Q: The target is a TonB C-terminal domain-containing protein from a Verrucomicrobiota bacterium, and the binder is a nanobody of 122 residues. Both chains are numbered sequentially as shown.
Target: MSGNITNRGISSVNALGTPLGRYEKILKDSIGSRWYSYVDQKRDLISIGTLQLRFDVDRSGRVKNLKITENTSNESFANICVQSVLESQLPPIPDDLANTLPTEGLEIEGMNFIIYPN
Starting nanobody: QVQLQESGGGLVQAGDSLRLSCTTSGSTFGFIAIGWFRQAPGEEREFGASISSDGSTKYADSVKGRFTISRDNAKNTVYLQMNSLKAEDTAVYYCAAIYGSASSNERDYDYWGQGTQVTVSS

Computed backbone of the complex, before any changes:
């Protein structure tokens, strides 16, 4: 069983050349570190599928307004994904990015958590 | 990150009622689901009841109709009301927590209390 995390809206070309792209990579790596650990621990409890989350990240790095927008896997998978996001310690949004964002911070429109068939 | 404290255990007679409490600490109680599990001497830990963050409940067949689980979000507390207690309800009762949906499978829960003893004499 293998899996991946993807963010909606990140270009594969030059994503790390922008403040947004760099912060989204930090986000993905921090959340992913926890997510892969939970997937490894609980692999016999989770099924193949995709789950999509949306959430906001405020300037201090706190997650707000978290919602599951799609889930084709089971409840154990959903719990792992939600827990990975809520337990991540995200850094504050850097000023060069924060100054370009709305008051509510950075919207993550669709972060996908995917478990593939072998 | 989530700390749990059970209370309300004790010694009672068969037919009595008892209410257990599970108080959580942390700023995210609104995402917390709670399960109650119990373990009798020499037995495997077994599911009793659970409540999701939205208030949805599940019960093991052995306690259905006798136990009621509820939550008070203002107090970050989940209650297990145990009525018509029987000798076979004697066990250490554990509350357990996870972010997301409640489950009857103890392996889904990542945070556990230390347990409270319930003893039902005949």
């Amino acid at each position: 069983m293998s899996g991946n995390i993807t963010n909606r809206g990140i270009s594969s070309v030059n994503a790390l050349g922008t403040p947004l792209g760099r912060y989204e990579k930090i986000l993905k790596d921090s959340i992913g570190s926890r997510w892969y650990s939970y997937v490894d621990q609980k692999r016999d409890l989770i099924s193949i599928g995709t789950l999509q989350l949306r959430f906001d990240v405020d300037r201090s790095g706190r997650v707000k307004n978290l919602k599951i927008t799609e889930n084709t896997s089971n409840e154990s998978f959903a719990n792992i994904c939600v827990q990975s996001v809520l337990e991540s310690q995200l850094p504050p949004i850097p000023d060069d990015l924060a100054n370009t964002l709305p008051t509510e911070g950075l919207e993550i429109e669709g972060m996908n958590f995917i478990i593939y068939p072998n | 990150q989530v700390q749990l404290q059970e209370s309300g255990g004790g010694l009672v007679q068969a037919g009595d009622s008892l209410r257990l409490s599970c108080t959580t600490s942390g700023s995210t109680f609104g995402f917390i689901a709670i399960g109650w599990f119990r373990q009798a001497p020499g037995e495997e830990r077994e599911f009793g009841a659970s409540i999701s963050s939205d208030g949805s409940t599940k019960y093991a067949d052995s306690v259905k109709g006798r136990f009621t689980i509820s939550r008070d979000n203002a107090k970050n507390t989940v209650y297990l009301q145990m009525n018509s207690l029987k000798a076979e309800d004697t066990a250490v009762y554990y509350c357990a927590a996870i972010y997301g949906s409640a489950s009857s499978n103890e392996r889904d829960y990542d945070y556990w209390g230390q347990g409270t003893q319930v003893t039902v004499s005949s």
What is this target, and where does the nanobody sit on it?

A: TonB proteins pass energy from the inner membrane to transporters in the outer membrane of bacteria. The modelled site is mostly helical: K42, D44 and L45 on one side, then E75, S76, A78, N79, V82, Q83, L86 and E87. Strand residues K64 and I68 and loop residues N65 and L66 complete it. So greasy patches lie among charged and polar groups. Structures and rankings here are all computed; no experiment has tested them.

Q: Which nanobody residues make the contacts?

A: Mostly CDR3. Y99 lies against target Q83, L86 and E87, and I98 against N79. S101 touches E75 and its backbone hydrogen-bonds to N79. R107 and D110 form salt bridges with D44 and K42, D108 bonds to K42 and S76, and Y111 bonds to E87. From CDR1, F31 covers L86. This is the first parent.

Q: Take R107I with D108L, both in CDR3. How does that variant do?

A: It underperforms the parent in silico, so the parent stays. R107 had paired with target D44 and lain on L45, while D108 bonded to K42 and S76. The model gives no trustworthy placement for the new side chains. Probably two greasy residues cannot replace charged ones beside K42 and D44, though the pair cannot be separated.

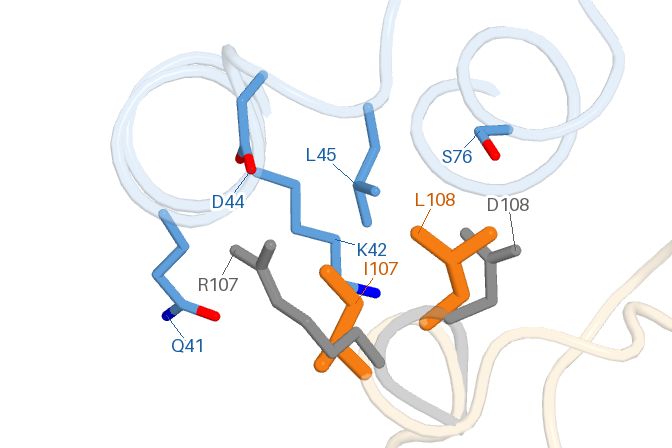
R107I and D108L, laid onto the earlier design's pose, near target K42, D44, L45 and S76; old side chains are gray, new ones orange and target residues blue. Throughout, dashed lines are the polar contacts of just the one model drawn; the discussion ignores those that don't recur across predictions.

Q: And Y99A, in the middle of CDR3?

A: This change is expected to hurt, and the parent is kept. Y99 covered target Q83, L86 and E87; the variant's interface is not predicted with confidence. Alanine is likely too small to cover that surface.

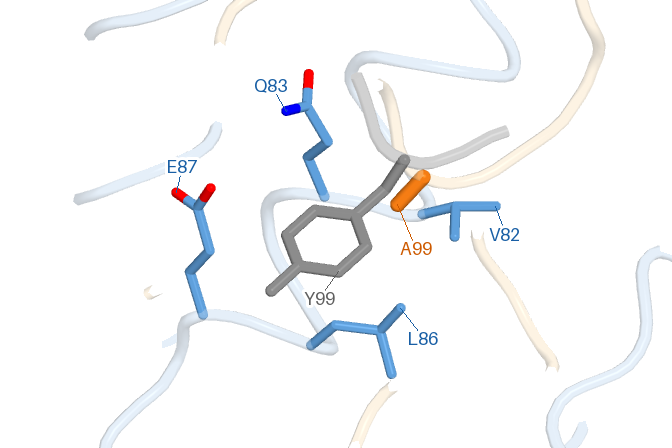
Y99A near target V82, Q83, L86 and E87.

Q: What about Y99H together with R107S?

A: Predicted affinity is lower, and the parent is unchanged. The contacts at risk are those of Y99 with Q83, L86 and E87, and of R107 with D44 and L45, but no reliable new pose shows what replaces them. Serine removes the charge that faced D44, and histidine is a smaller ring than tyrosine; either could contribute.

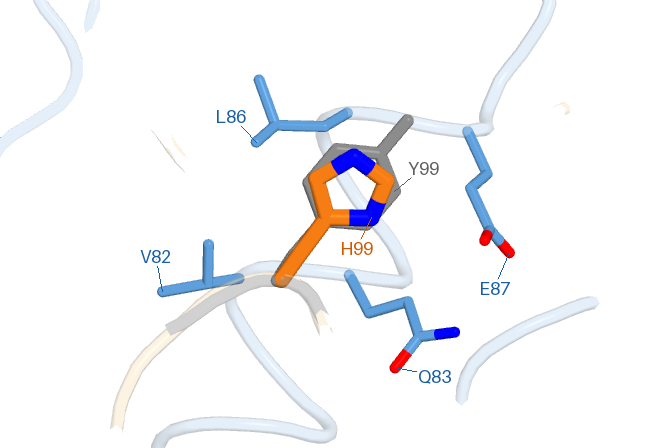
Y99H, laid onto the earlier design's pose, near target V82, Q83, L86 and E87.

Q: Y99Q keeps a fairly long, polar side chain. Its outcome?

A: A predicted loss; the parent remains. Glutamine can hydrogen-bond but has no aromatic ring to lay over target L86, which may be why it falls short. Its own contacts cannot be read, as the pose is uncertain.

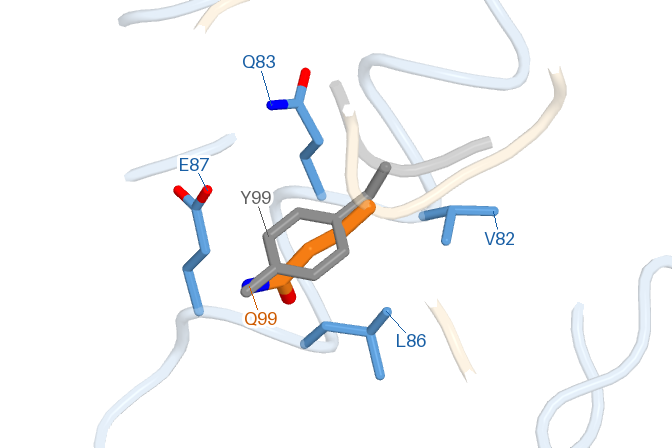
Y99Q near target V82, Q83, L86 and E87.

Q: Now R107S with D108S.

A: The variant is computed to be unfavorable, so it is dropped. Serine is polar but uncharged, so the salt bridge from position 107 to target D44 cannot form. D108's bonds to K42 and S76 are also in doubt, since the model does not settle on a pose. Which change costs more is unknown.

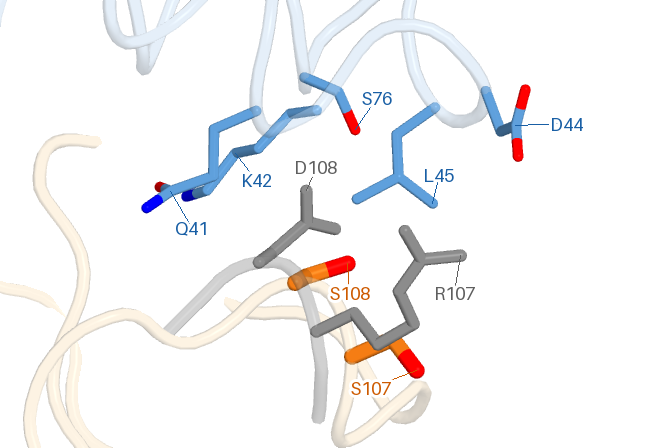
R107S and D108S near target K42, D44, L45 and S76.

Q: Y99T?

A: It underperforms in silico, and the parent holds. Threonine keeps a hydroxyl but loses the ring that covered target Q83, L86 and E87. The inference is that a hydroxyl alone is not enough, though again the new contacts are not confidently modelled.

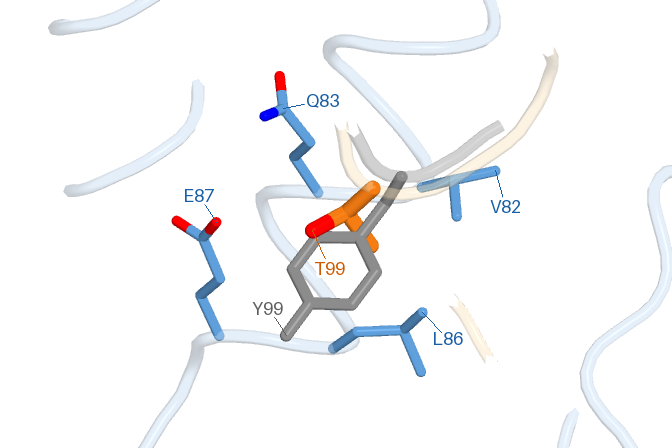
Y99T near target V82, Q83, L86 and E87.

Q: Moving to CDR1, F31M?

A: No real difference is predicted, and the parent is retained. F31 lay on target L86, and M31 does the same. Both side chains are large and nonpolar, which plausibly explains the tie.

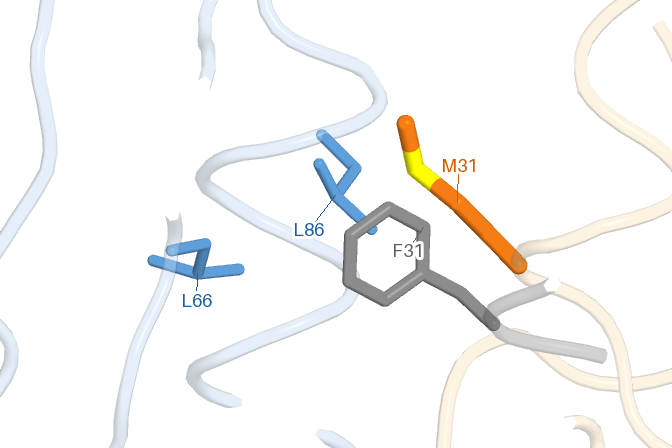
F31M near target L66 and L86.

Q: F31Y with G100N, one change in CDR1 and one in CDR3?

A: This variant outperforms the parent in silico by a wide margin and becomes the new parent. Y31 still covers target L86, adds L66, and its side chain hydrogen-bonds to L66's backbone. G100 had almost no contact; N100 bonds to N79 and reaches V82. Y99 also gains a bond to E87. Added polar groups that keep the greasy contact may explain the gain, but the two changes came together.

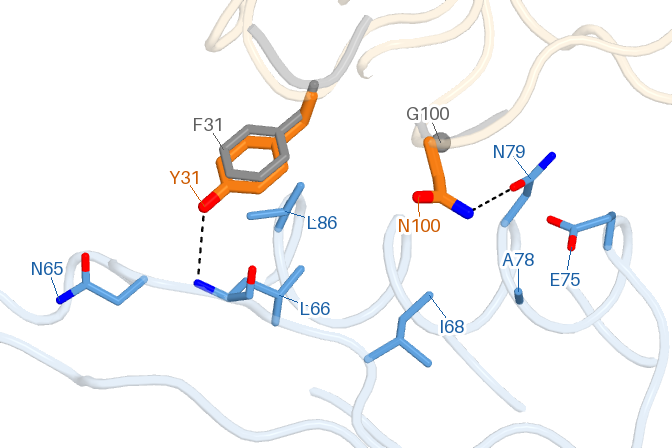
F31Y and G100N near target L66, N79 and L86.

Q: On that parent, N100I?

A: The prediction is a tie, so N100 stays. I100 gives up the bond to target N79 but still touches V82, and Y99 now reaches V82 too. Greasy contact may offset the lost polar one.

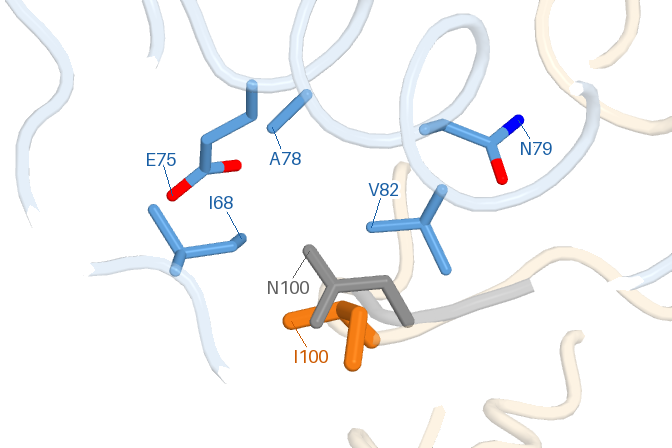
N100I near target N79 and V82.

Q: S101P, next along CDR3?

A: Expected to hurt, so S101 remains. In the parent, S101 bonds to target E75 and, through its backbone, to N79. P101 keeps the backbone bond and still touches E75, but loses the side-chain bond, and N100 loses its own to N79. Y31 and Y99 gain contacts, so the count alone does not explain the loss; proline's rigidity might.

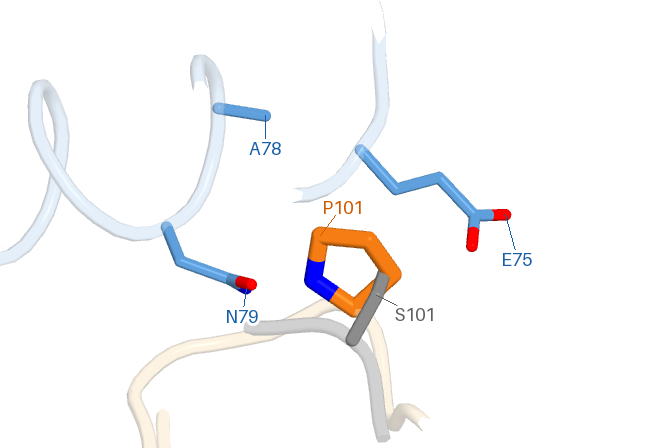
S101P near target E75 and N79.

Q: Y31R with D110Q?

A: A large predicted loss; the parent is unchanged. Y31 had covered target L66 and L86, and D110 had a salt bridge with K42 and a bond to Q83. The pose is too uncertain to show the replacements. Arginine puts a charge against a greasy patch and glutamine removes the charge facing K42, but their shares cannot be told apart.

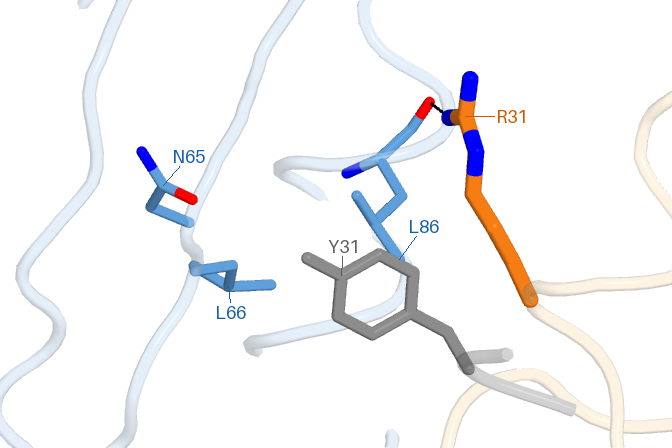
Y31R near target N65, L66 and L86.

Q: Y31I, alone?

A: Predicted affinity is lower, and Y31 is kept. I31 still lies on target L86 but loses L66 and the bond to its backbone, and Y99 loses its bond to E87. Isoleucine is greasy but has no hydroxyl, so the polar contact likely matters here.

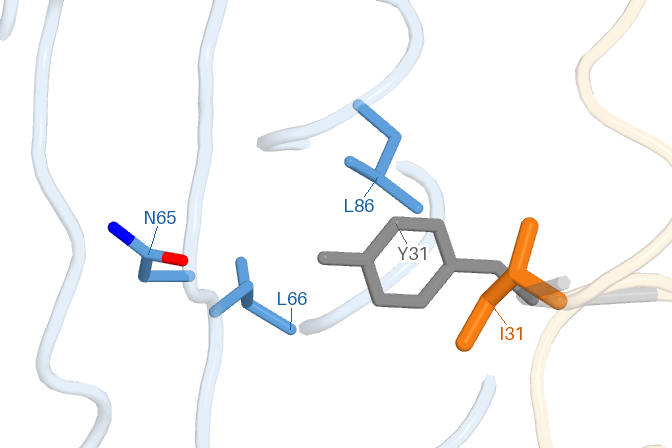
Y31I near target N65, L66 and L86.

Q: I98D, at the start of the CDR3 contact stretch?

A: It comes out level with the parent, which is therefore kept. I98 only rests on target N79; D98 does that and hydrogen-bonds to it. Y99 also gains contacts with N79 and V82. The extra contacts bring no predicted benefit, perhaps because burying a charge has a cost.

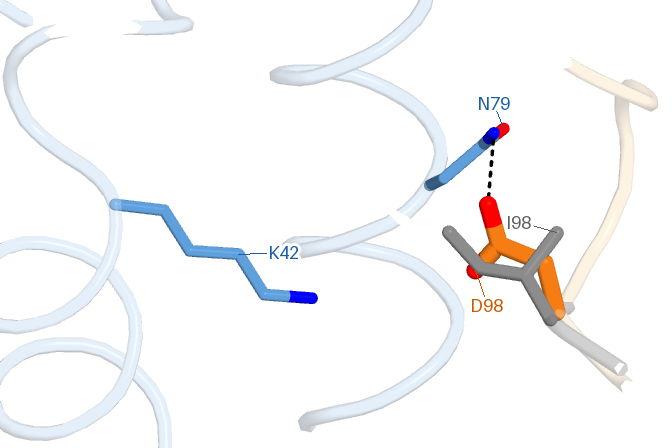
I98D near target K42 and N79.

Q: S101M?

A: Computed to be favorable, and M101 joins the parent. The side-chain bond to target E75 is replaced by packing against it, while the backbone bond to N79 survives. Methionine's larger, flexible side chain probably covers more surface than serine's.

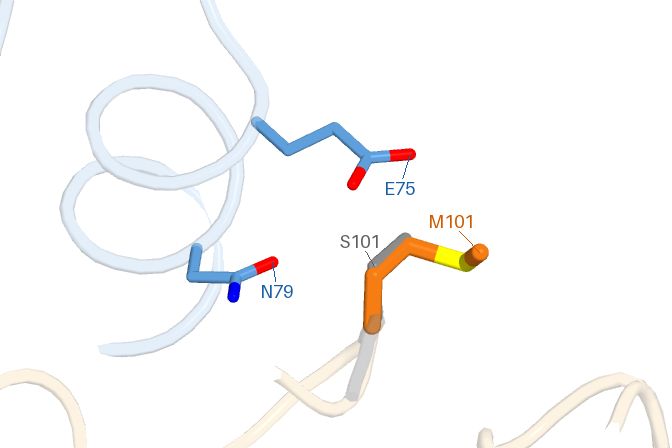
S101M near target E75 and N79.

Q: N105R, later in CDR3?

A: The model sees little to choose between them, so N105 stays. N105 hardly meets target L45, whereas R105 bonds to S76. One new bond may simply be balanced by the cost of ordering a long side chain.

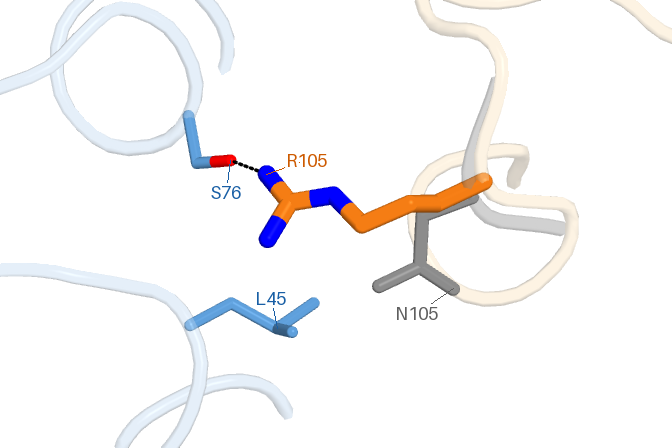
N105R near target L45 and S76.

Q: A102L with D108T?

A: This variant falls far behind in silico and is discarded. A102 made only slight contact with target E75, while D108 bonded to K42 and S76. Threonine lacks the negative charge that suits K42, and leucine adds bulk at 102; either may be at fault, and no dependable pose helps decide.

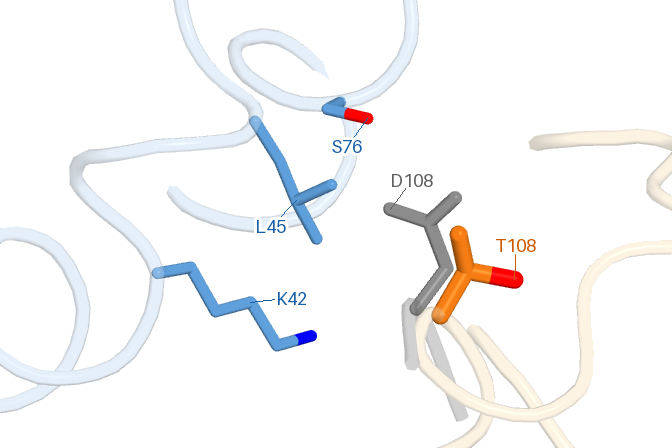
D108T near target K42, L45 and S76.

Q: Y99G with R107K?

A: A large loss is predicted, so the parent stands. Glycine has no side chain to cover target Q83, L86 and E87, the likeliest problem. Lysine keeps the positive charge, and R107 touched K42, D44 and L45 only lightly in this parent, but the pairing prevents a firm verdict.

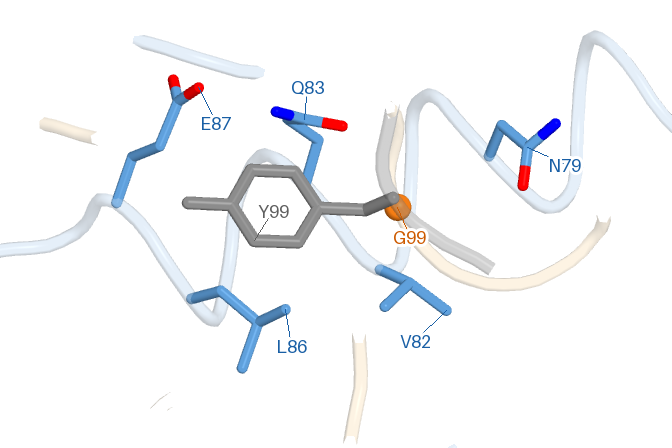
Y99G near target V82, Q83, L86 and E87.

Q: I98V with D110P, both in CDR3?

A: The pair is expected to help and is carried forward. V98 still rests on target N79. P110 gives up the salt bridge with K42 and the bond to Q83, keeping only slight contact, while Y99 gains V82. The contacts do not clearly explain the gain; proline may stiffen the loop, and neither change was tried alone.

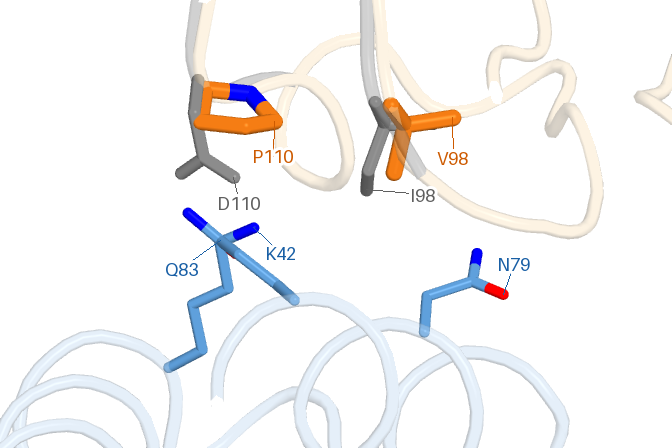
I98V and D110P near target K42, N79 and Q83.

Q: And Y31S on this parent?

A: It underperforms in silico, so Y31 stays. Y31 bonds to the backbones of target N65 and L66 and covers L66 and L86; S31 only grazes L86. Serine is polar but probably too short to do both jobs.

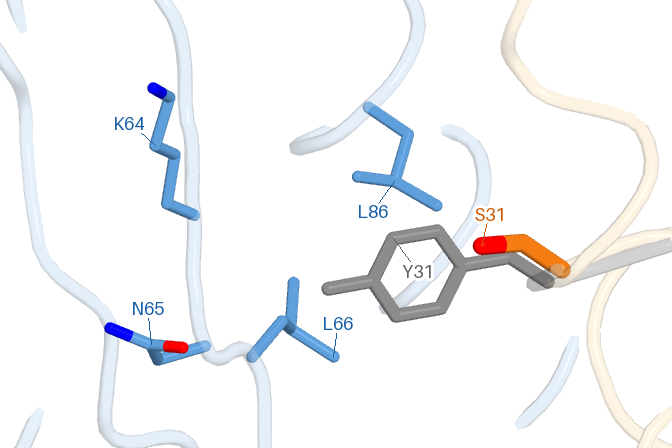
Y31S near target N65, L66 and L86.

Q: Which design ends up best?

A: The parent carrying F31Y, I98V, G100N, S101M and D110P, predicted to be far better than the start.
Final nanobody: QVQLQESGGGLVQAGDSLRLSCTTSGSTFGYIAIGWFRQAPGEEREFGASISSDGSTKYADSVKGRFTISRDNAKNTVYLQMNSLKAEDTAVYYCAAVYNMASSNERDYPYWGQGTQVTVSS

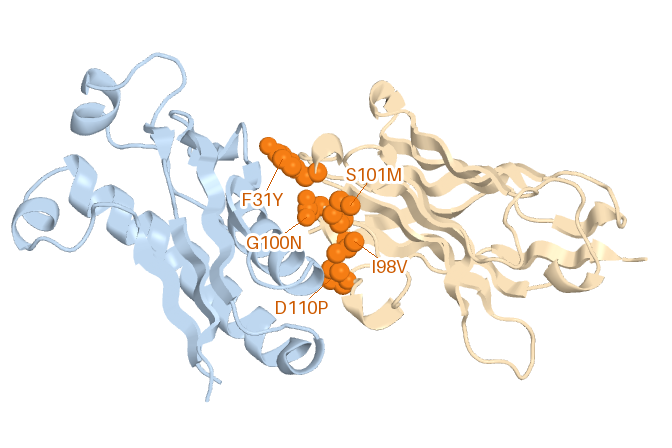
The whole final complex, target pale blue and binder pale orange, with the side chains that differ from the start as orange spheres.

Q: What does this target want from a binder?

A: The predictions favor a large aromatic with a hydroxyl at binder position 99, over target V82, Q83, L86 and E87: alanine, glutamine and threonine each lost alone, and histidine and glycine lost in pairs. Position 31 also favors tyrosine, which covers L66 and L86 and bonds to the loop backbone. Isoleucine and serine each do only part of that, and arginine lost in a pair.

At 101, a flexible greasy side chain beside E75 is favored over serine or proline. Position 100 tolerates asparagine or isoleucine, and 98 accepts isoleucine or aspartate, with valine good in its pair. Keeping R107 near D44 and D108 near K42 and S76 looks prudent, though every replacement there was tested alongside another change. The salt bridge from D110 to K42 seems dispensable, since the proline variant gained without it.

Above all, avoid shrinking the two tyrosines, and do not assume that an added hydrogen bond brings a predicted gain: I98D and N105R each added one and only tied.